# Fitting a minibinder to a bleomycin resistance protein

The binder covers a patch of a Halobacteriales bleomycin resistance protein where helices lie beside a beta strand. This surface offers acidic side chains, aromatic rings and backbone groups available for hydrogen bonding.

Target sequence: MEWAPLTPELLVTDYQKSFSFYVETLDFTAEYTREDPLFAYLSVEGAQLMIEERTGSEWWVTSEINHPYGRGVNFQITVDAIDPYANRLKNDGYQLFKGIQEEWYQVDEGESGNRQFLIQDPDGYLLRFMEHIGTR

Starting binder, 64 residues: VDPEALARMSRPRLRRHLAALQRNLRRTRDRLARETDPESRRQLRANEDFLARWIAAYRAALRR

Here is the predicted structure of the unmutated complex.
């Protein structure tokens, strides 16, 4: 696997719940894990992110953190098809932040299309799953 | 893995999650079979052991 040169690291309040969300519900690959604190490096279709158990002693916390986490940020995850991810989330009882939408954007003399949905993880980090559907 | 959290899961949900963990373990083992770098191999072995412990917890929950 080619390591991404930019990889977000997300502090999570309940590691088991977050690990289950990404790895078990969404079928992300846990590329490696560590303990003390609990940590996972996760990937899906080339997209990469990390989750780390919040212990309260993190040297890289810039200010007080309150729920929902990740305010003002979303993570776009490009996948081949979004429907399997949306279905897994619904099967596990998650509510989508925004349901599947199809959007077309002007490019050159035509349009480029995508389909996407948004979901918050257990701490509120906003994920945007997107697939390209082509040009017209 | 928190056994009380697993006890609250439905059996169909336990099975789906176990299957995802088993797929993850197979991916790890496939990479380990091809990996030659010693540090990468150590990380993959540690990940294999972690996933095996989680899988064992799910199997125990399904046996109750």
């Amino acid at each position: 696997m080619e390591w991404a040169p930019l990889t977000p690291e997300l502090l999570v309040t309940d590691y088991q719940k977050s690990f289950s969300f990404y790895v078990e519900t969404l079928d992300f690959t846990a590329e490696y894990t560590r303990e003390d604190p609990l940590f996972a490096y996760l990937s899906v279709e080339g997209a990469q992110l990390m989750i780390e158990e919040r212990t309260g002693s993190e040297w890289w916390v810039t200010s007080e953190i309150n729920h929902p986490y990740g305010r003002g940020v979303n993570f776009q995850i490009t996948v081949d098809a979004i429907d399997p991810y949306a279905n897994r989330l619904k099967n596990d009882g998650y509510q989508l932040f925004k349901g599947i939408q199809e959007e077309w954007y002007q490019v050159d003399e035509g349009e480029s299309g995508n389909r996407q949905f948004l979901i918050q993880d257990p701490d509120g980090y906003l994920l945007r799953f997107m697939e390209h559907i082509g040009t017209r | 893995v928190d056994p009380e959290a697993l006890a609250r899961m439905s059996r169909p949900r336990l099975r789906r999650h176990l299957a995802a963990l088993q797929r993850n373990l197979r991916r790890t083992r496939d990479r380990l079979a091809r990996e030659t770098d010693p540090e990468s191999r150590r990380q993959l072995r540690a990940n294999e052991d972690f996933l095996a412990r989680w899988i064992a917890a799910y199997r125990a929950a399904l046996r109750r």

The binder's second helix runs past the target's acidic D92, E24 and D27, while its third meets target F19 and the strand around A30 to T33. All structures and binding outcomes here are predicted by computation, not measured. Each variant is made from the best design so far, the incumbent, and compared with it.

## A to N at position 46, F to L at position 50

Q: Binder A46 has no lasting target contact, while F50 rests against target F19 and T33. Does changing them to asparagine and leucine compromise binding?

A: It doesn't; predicted binding strengthens, and this variant becomes the incumbent. N46 hydrogen-bonds to the backbone and side chain of target T33 and lies against R34 and E35, while L50 still meets F19. Binder Q43 and N47 gain strand contacts, though binder R27 loses its salt bridge to target D27. A closer fit along the strand may explain the gain, but neither mutation can be credited alone.

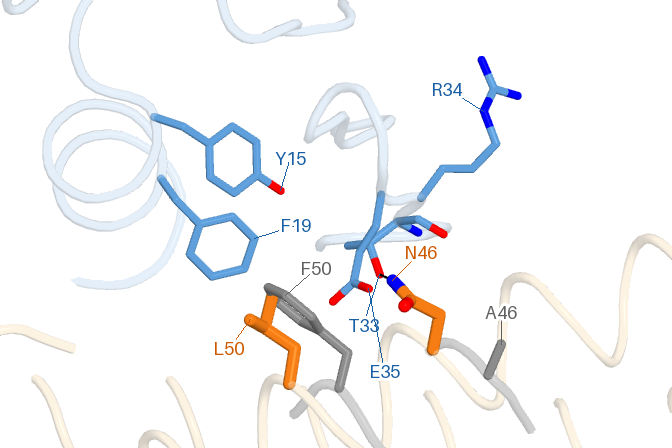
A to N at position 46 and F to L at position 50, with old side chains gray, new ones orange, and target residues including F19, T33, R34 and E35 blue. Throughout, dashed lines are the polar contacts of just the one model drawn; the text counts only contacts that most of the models share.

## L to V at position 6

Q: Binder L6, in the first helix, makes no steady contact with the target. Is a valine variant going to bind worse?

A: No, it is predicted to bind about equally, so the incumbent stays. Valine does not engage the target either, which probably explains the indifference.

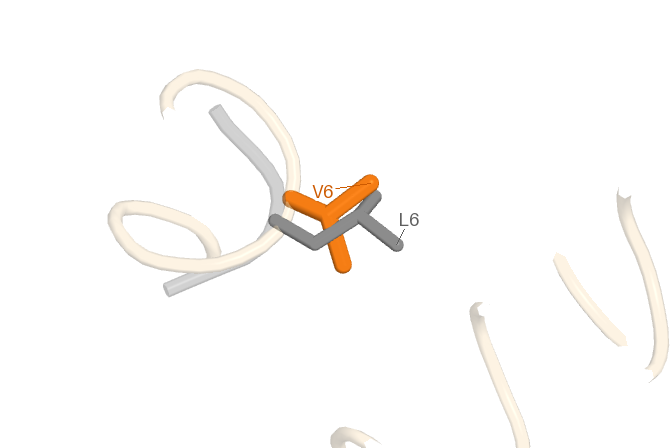
L to V at position 6, with no target residue near enough to draw.

## H to A at position 17, W to T at position 54

Q: Binder H17 hydrogen-bonds to target E24 and D92, and W54 covers target Q16, F19 and E24. How do alanine and threonine rate as replacements?

A: Harmful, by prediction, and neither is kept. A17 touches target E24 without the hydrogen bonds, and T54 only grazes it. Binder L50 and L51 also lose hold of target F19. Lost polar bonds and lost aromatic surface may both contribute.

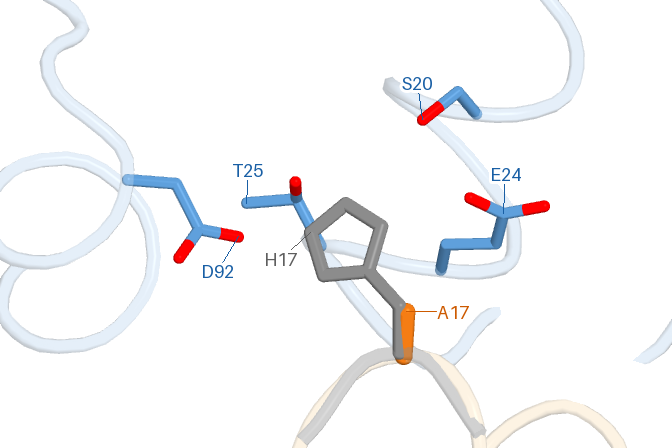
H to A at position 17, beside target S20, E24, T25 and D92.

## R to K at position 23, N to R at position 46

Q: Binder R23 forms a salt bridge with target D27, and N46 engages target T33, R34 and E35. Should a variant with lysine and arginine in their places bind worse than the incumbent?

A: Yes, it is expected to bind far worse and is set aside. No reliable bound arrangement emerges. Lysine preserves the charge, so bulky arginine beside target R34 is a plausible culprit, though the effects are not separated.

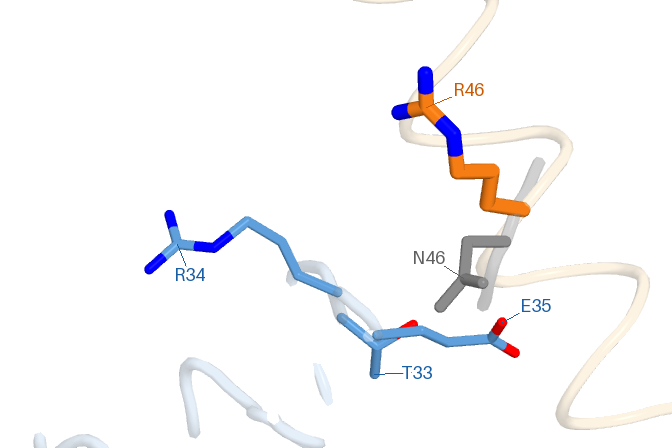
N to R at position 46, near target T33, R34 and E35.

## N to R at position 47, L to F at position 50

Q: Binder N47 hydrogen-bonds to the target's A30 backbone and to T33, while L50 touches target F19. Do arginine and phenylalanine give the target a stronger partner?

A: No, a much weaker one is predicted, and the incumbent stands. The binder cannot be placed with confidence. Since the starting design accommodates F50, suspicion falls on arginine crowding the strand, but it is not tested alone.

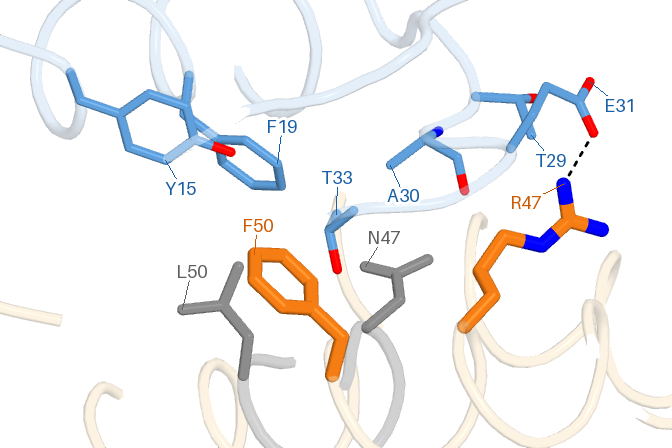
N to R at position 47 and L to F at position 50, with target F19, A30, E31 and T33.

## A to L at position 20

Q: Binder A20, in the second helix, sits against target E24. Does leucine here compromise binding?

A: Yes, predicted binding is severely compromised, so alanine stays. The variant finds no convincing position on the target. The helix probably approaches so closely that a methyl group fits where a branched chain cannot.

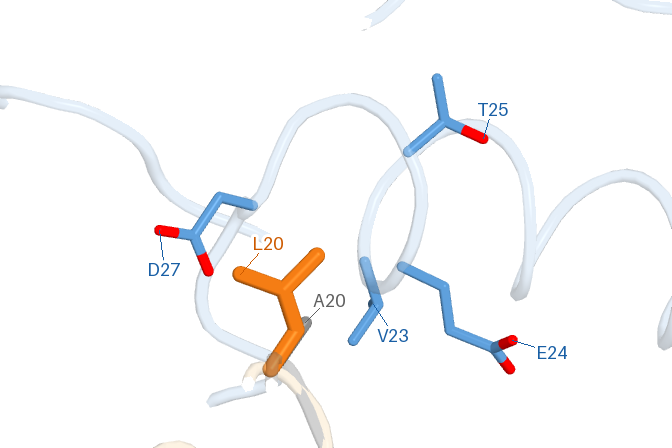
A to L at position 20, overlaid on the earlier design's pose beside target V23, E24, T25 and D27.

## A to K at position 20

Q: Lysine would put a positive charge where binder A20 touches the target's acidic E24. Is this variant going to bind worse?

A: Yes, far worse in the prediction, and it is dropped. No dependable complex emerges. Complementary charge apparently cannot make up for a lack of room.

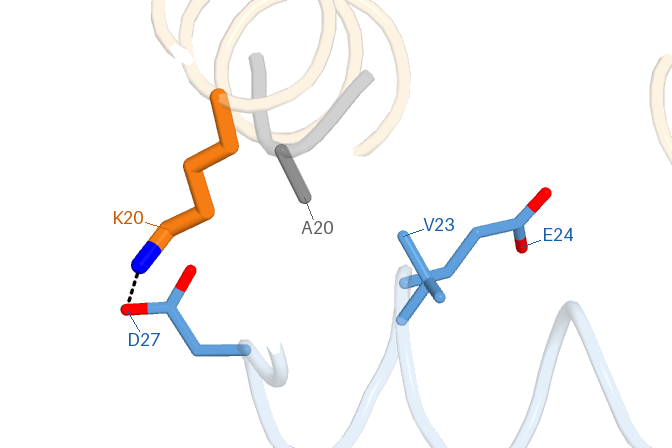
A to K at position 20, near target V23, E24 and D27.

## H to Y at position 17, A to R at position 20

Q: Binder H17 links target E24 and D92, and A20 also meets E24. How do tyrosine and arginine rate in their places?

A: Very harmful, the modelling suggests, with no trustworthy bound structure, so the incumbent remains. Arginine fits the pattern of larger residues failing at position 20, which leaves tyrosine's own effect unknown.

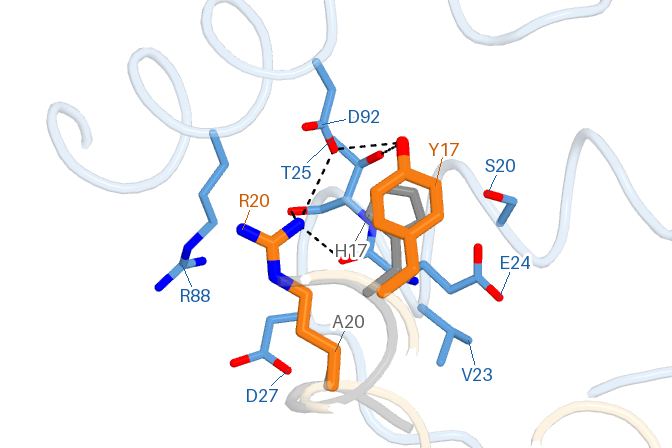
H to Y at position 17 and A to R at position 20, with target V23, E24, D27 and D92.

## Q to G at position 43

Q: Binder Q43, in the third helix, leans on target Y32 and R34. Should a glycine variant bind worse than the incumbent?

A: No, it is expected to bind better and becomes the incumbent. G43 makes a backbone-to-backbone hydrogen bond with target T33, and binder N46 now nestles against T33 too. Glycine usually costs a helix some stability, but removing the side chain seems to let this one draw closer to the strand.

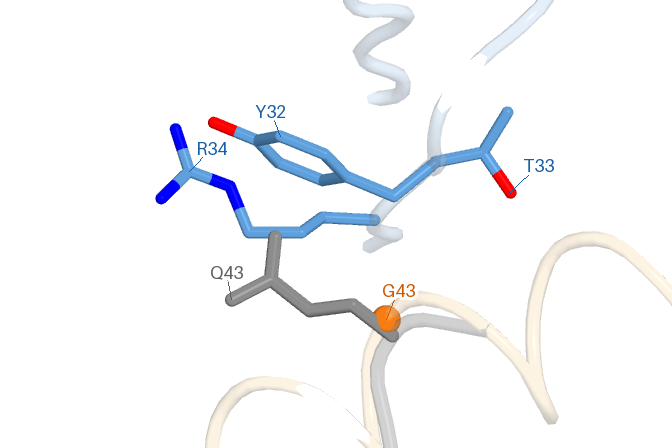
Q to G at position 43, beside target Y32, T33 and R34.

## N to L at position 47

Q: Binder N47 hydrogen-bonds to the target's A30 backbone and contacts Y32 and T33. Does leucine give the target a stronger partner?

A: Yes, a stronger one is predicted, and the mutation is carried forward. L47 fits against target A30, Y32 and T33 and keeps its backbone hydrogen bond to T33. The bond to A30 goes, as does binder N46's bond to the T33 backbone. Leucine is near asparagine in size and cheaper to remove from water, so snug nonpolar contact probably outweighs those losses.

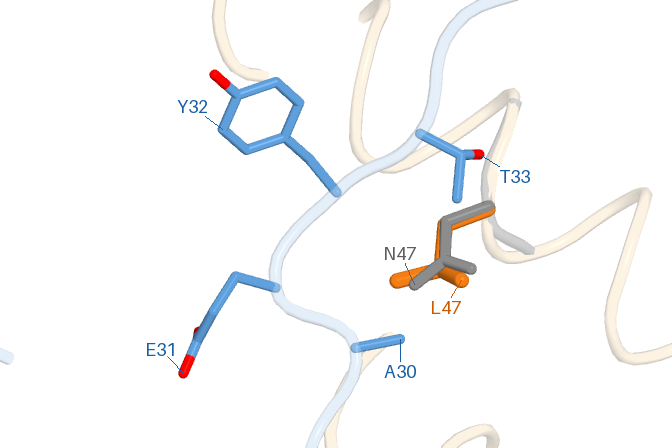
N to L at position 47, with target A30, E31, Y32 and T33.

## L to Y at positions 21 and 44

Q: Binder L21 rests on target E24, while L44 only brushes target E31 and Y32. Does tyrosine at both positions compromise binding?

A: Yes, computed binding suffers badly, and both leucines stay. No credible docking emerges. Either ring might be too large for its space, and the pair cannot show which.

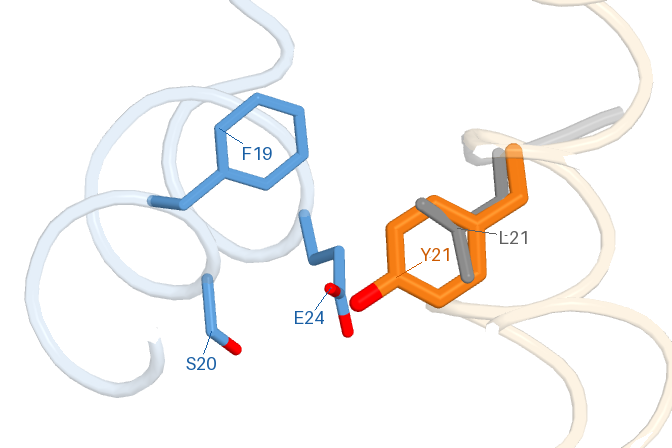
L to Y at position 21, overlaid on the earlier design's pose near target F19, S20 and E24.

## R to K at position 13

Q: Binder R13 lies against target D92 and forms a salt bridge with it. Is a lysine variant going to bind worse?

A: No, about equally by prediction, and the incumbent keeps arginine. K13 still touches D92 but lacks the salt bridge, suggesting that a positive side chain nearby is enough.

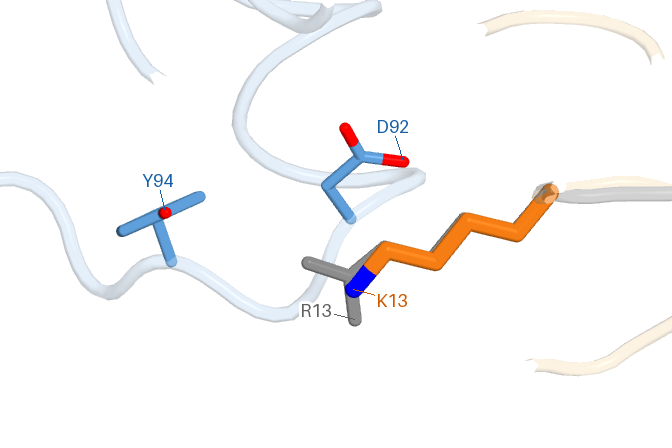
R to K at position 13, near target D92 and Y94.

## N to F at position 46

Q: Binder N46 now hydrogen-bonds to target T33 and E35 and also touches R34. How does phenylalanine rate here?

A: Neutral, as modelled, so asparagine stays. F46 lies against target T33 and E35 without hydrogen bonds. Its broad ring may offset the lost polar contacts, which suggests that bulk alone is no obstacle here.

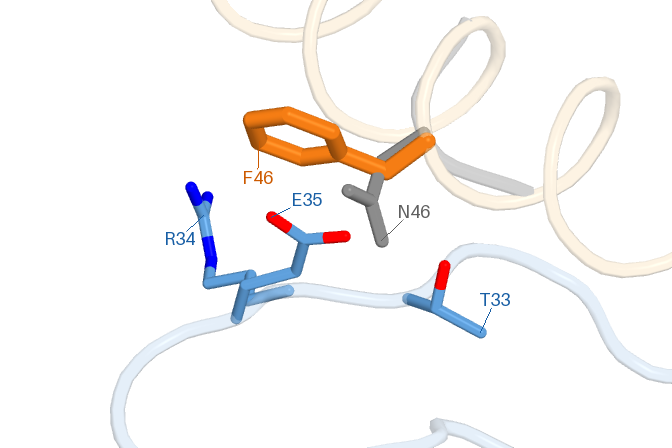
N to F at position 46, beside target T33, R34 and E35.

## L to Q at position 14

Q: Binder L14, in the second helix, has no persistent target contact. Should a glutamine variant bind worse than the incumbent?

A: No, it is predicted to bind better and takes over as incumbent. Q14 does not engage the target either. Elsewhere, the backbone of binder V1 gains a hydrogen bond to target Q16, and binder W54 reaches target S20. A subtle repositioning is possible, but the contacts give no direct explanation.

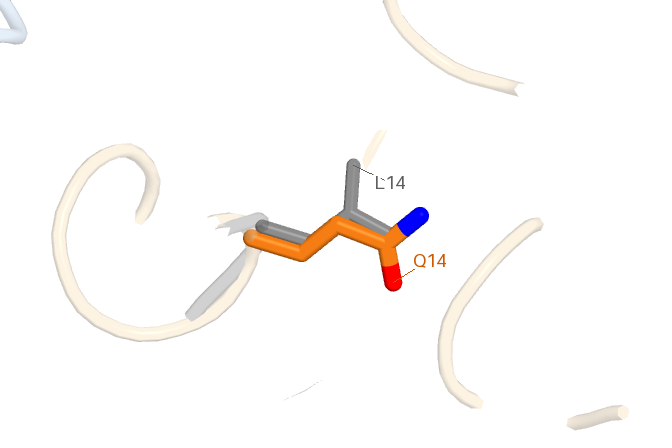
L to Q at position 14, with no target residue close enough to show.

## R to T at position 13, N to Q at position 24

Q: Binder R13 pairs with target D92, and binder N24 hydrogen-bonds to the backbone of target F28 and A30. Do threonine and glutamine make a stronger partner?

A: No, a weaker one is expected, and neither is kept. T13 loses the salt bridge and only skims target N91 and D92. Q24 keeps the backbone bonds and reaches target V23, but binder A20 and L51 part from target E24 and F19, respectively. The missing charge, a longer amide propping the surfaces apart, or both could be responsible.

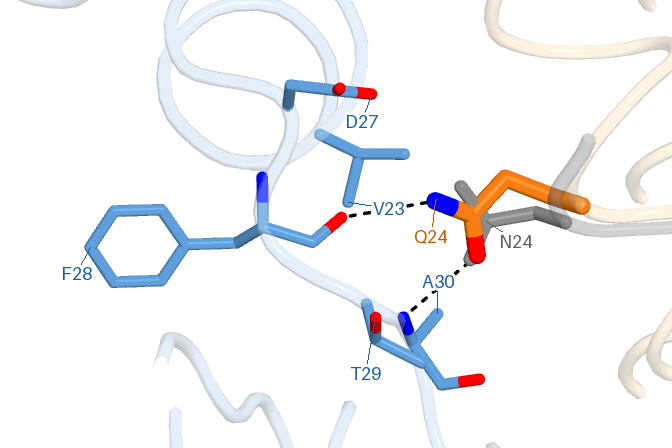
N to Q at position 24, with target V23, F28, T29 and A30.

## L to R at position 21, N to Y at position 24

Q: Binder L21 touches target E24, and binder N24 bonds to the target backbone at F28 and A30. Do arginine and tyrosine compromise binding?

A: Yes, predicted binding falls sharply, and the incumbent holds. No bound arrangement is reliable enough to inspect. Tyrosine cannot mimic asparagine's compact amide, and either new side chain may crowd the interface.

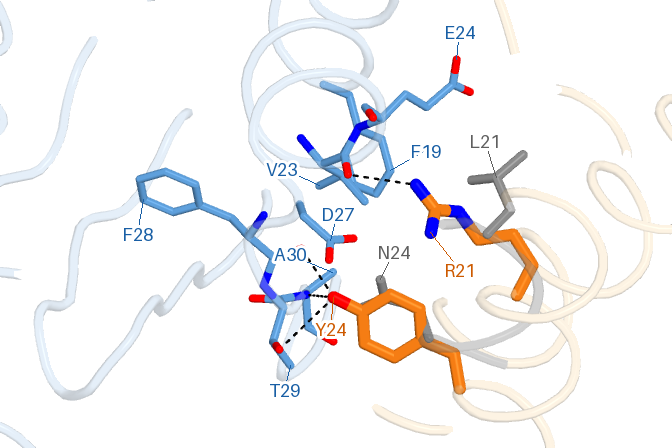
L to R at position 21 and N to Y at position 24, near target F19, E24, F28 and A30.

## The final design

The best design combines L to Q at position 14, Q to G at position 43, A to N at position 46, N to L at position 47 and F to L at position 50. It is predicted to bind far better than the start, with a confidently modelled interface.

Final sequence: VDPEALARMSRPRQRRHLAALQRNLRRTRDRLARETDPESRRGLRNLEDLLARWIAAYRAALRR

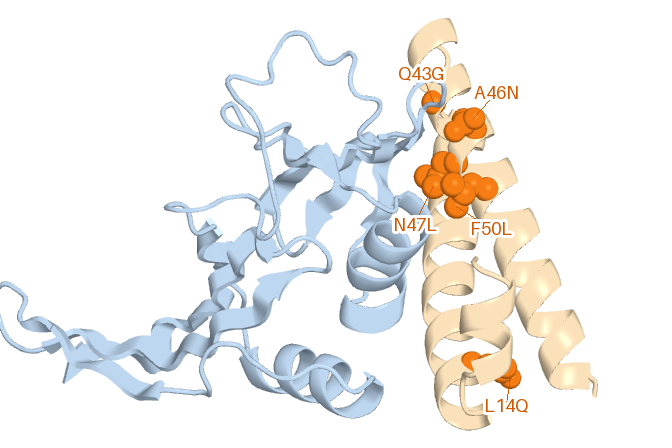
The final complex, with the target pale blue, the binder pale orange and side chains that differ from the start as orange spheres.

## What this target wants from a binder

Along the target's strand, the predictions favor a closely approaching helix, with glycine at binder position 43 and leucine at 47. Position 46 accepts hydrogen-bonding asparagine or flat phenylalanine. Binder L50, L51 and W54 supply nonpolar cover for target F19, and glutamine at binder position 14 seems to help indirectly.

Against the target's acidic D92, E24, D27 and E31, the favored design sets positive or hydrogen-bonding side chains: arginine or lysine at 13, histidine at 17, and the unvaried R16, R23, R27, R31 and Y58. It keeps small alanine at 20, leucine at 21 and a short amide at 24 to meet the target backbone.

The clearest thing to avoid is a large side chain at binder position 20, even one of complementary charge. The predictions also disfavor variants with arginine at 46 or 47, larger residues at 21, 24 or 44, or much smaller ones at 13, 17 or 54, though these warnings come only from paired mutations.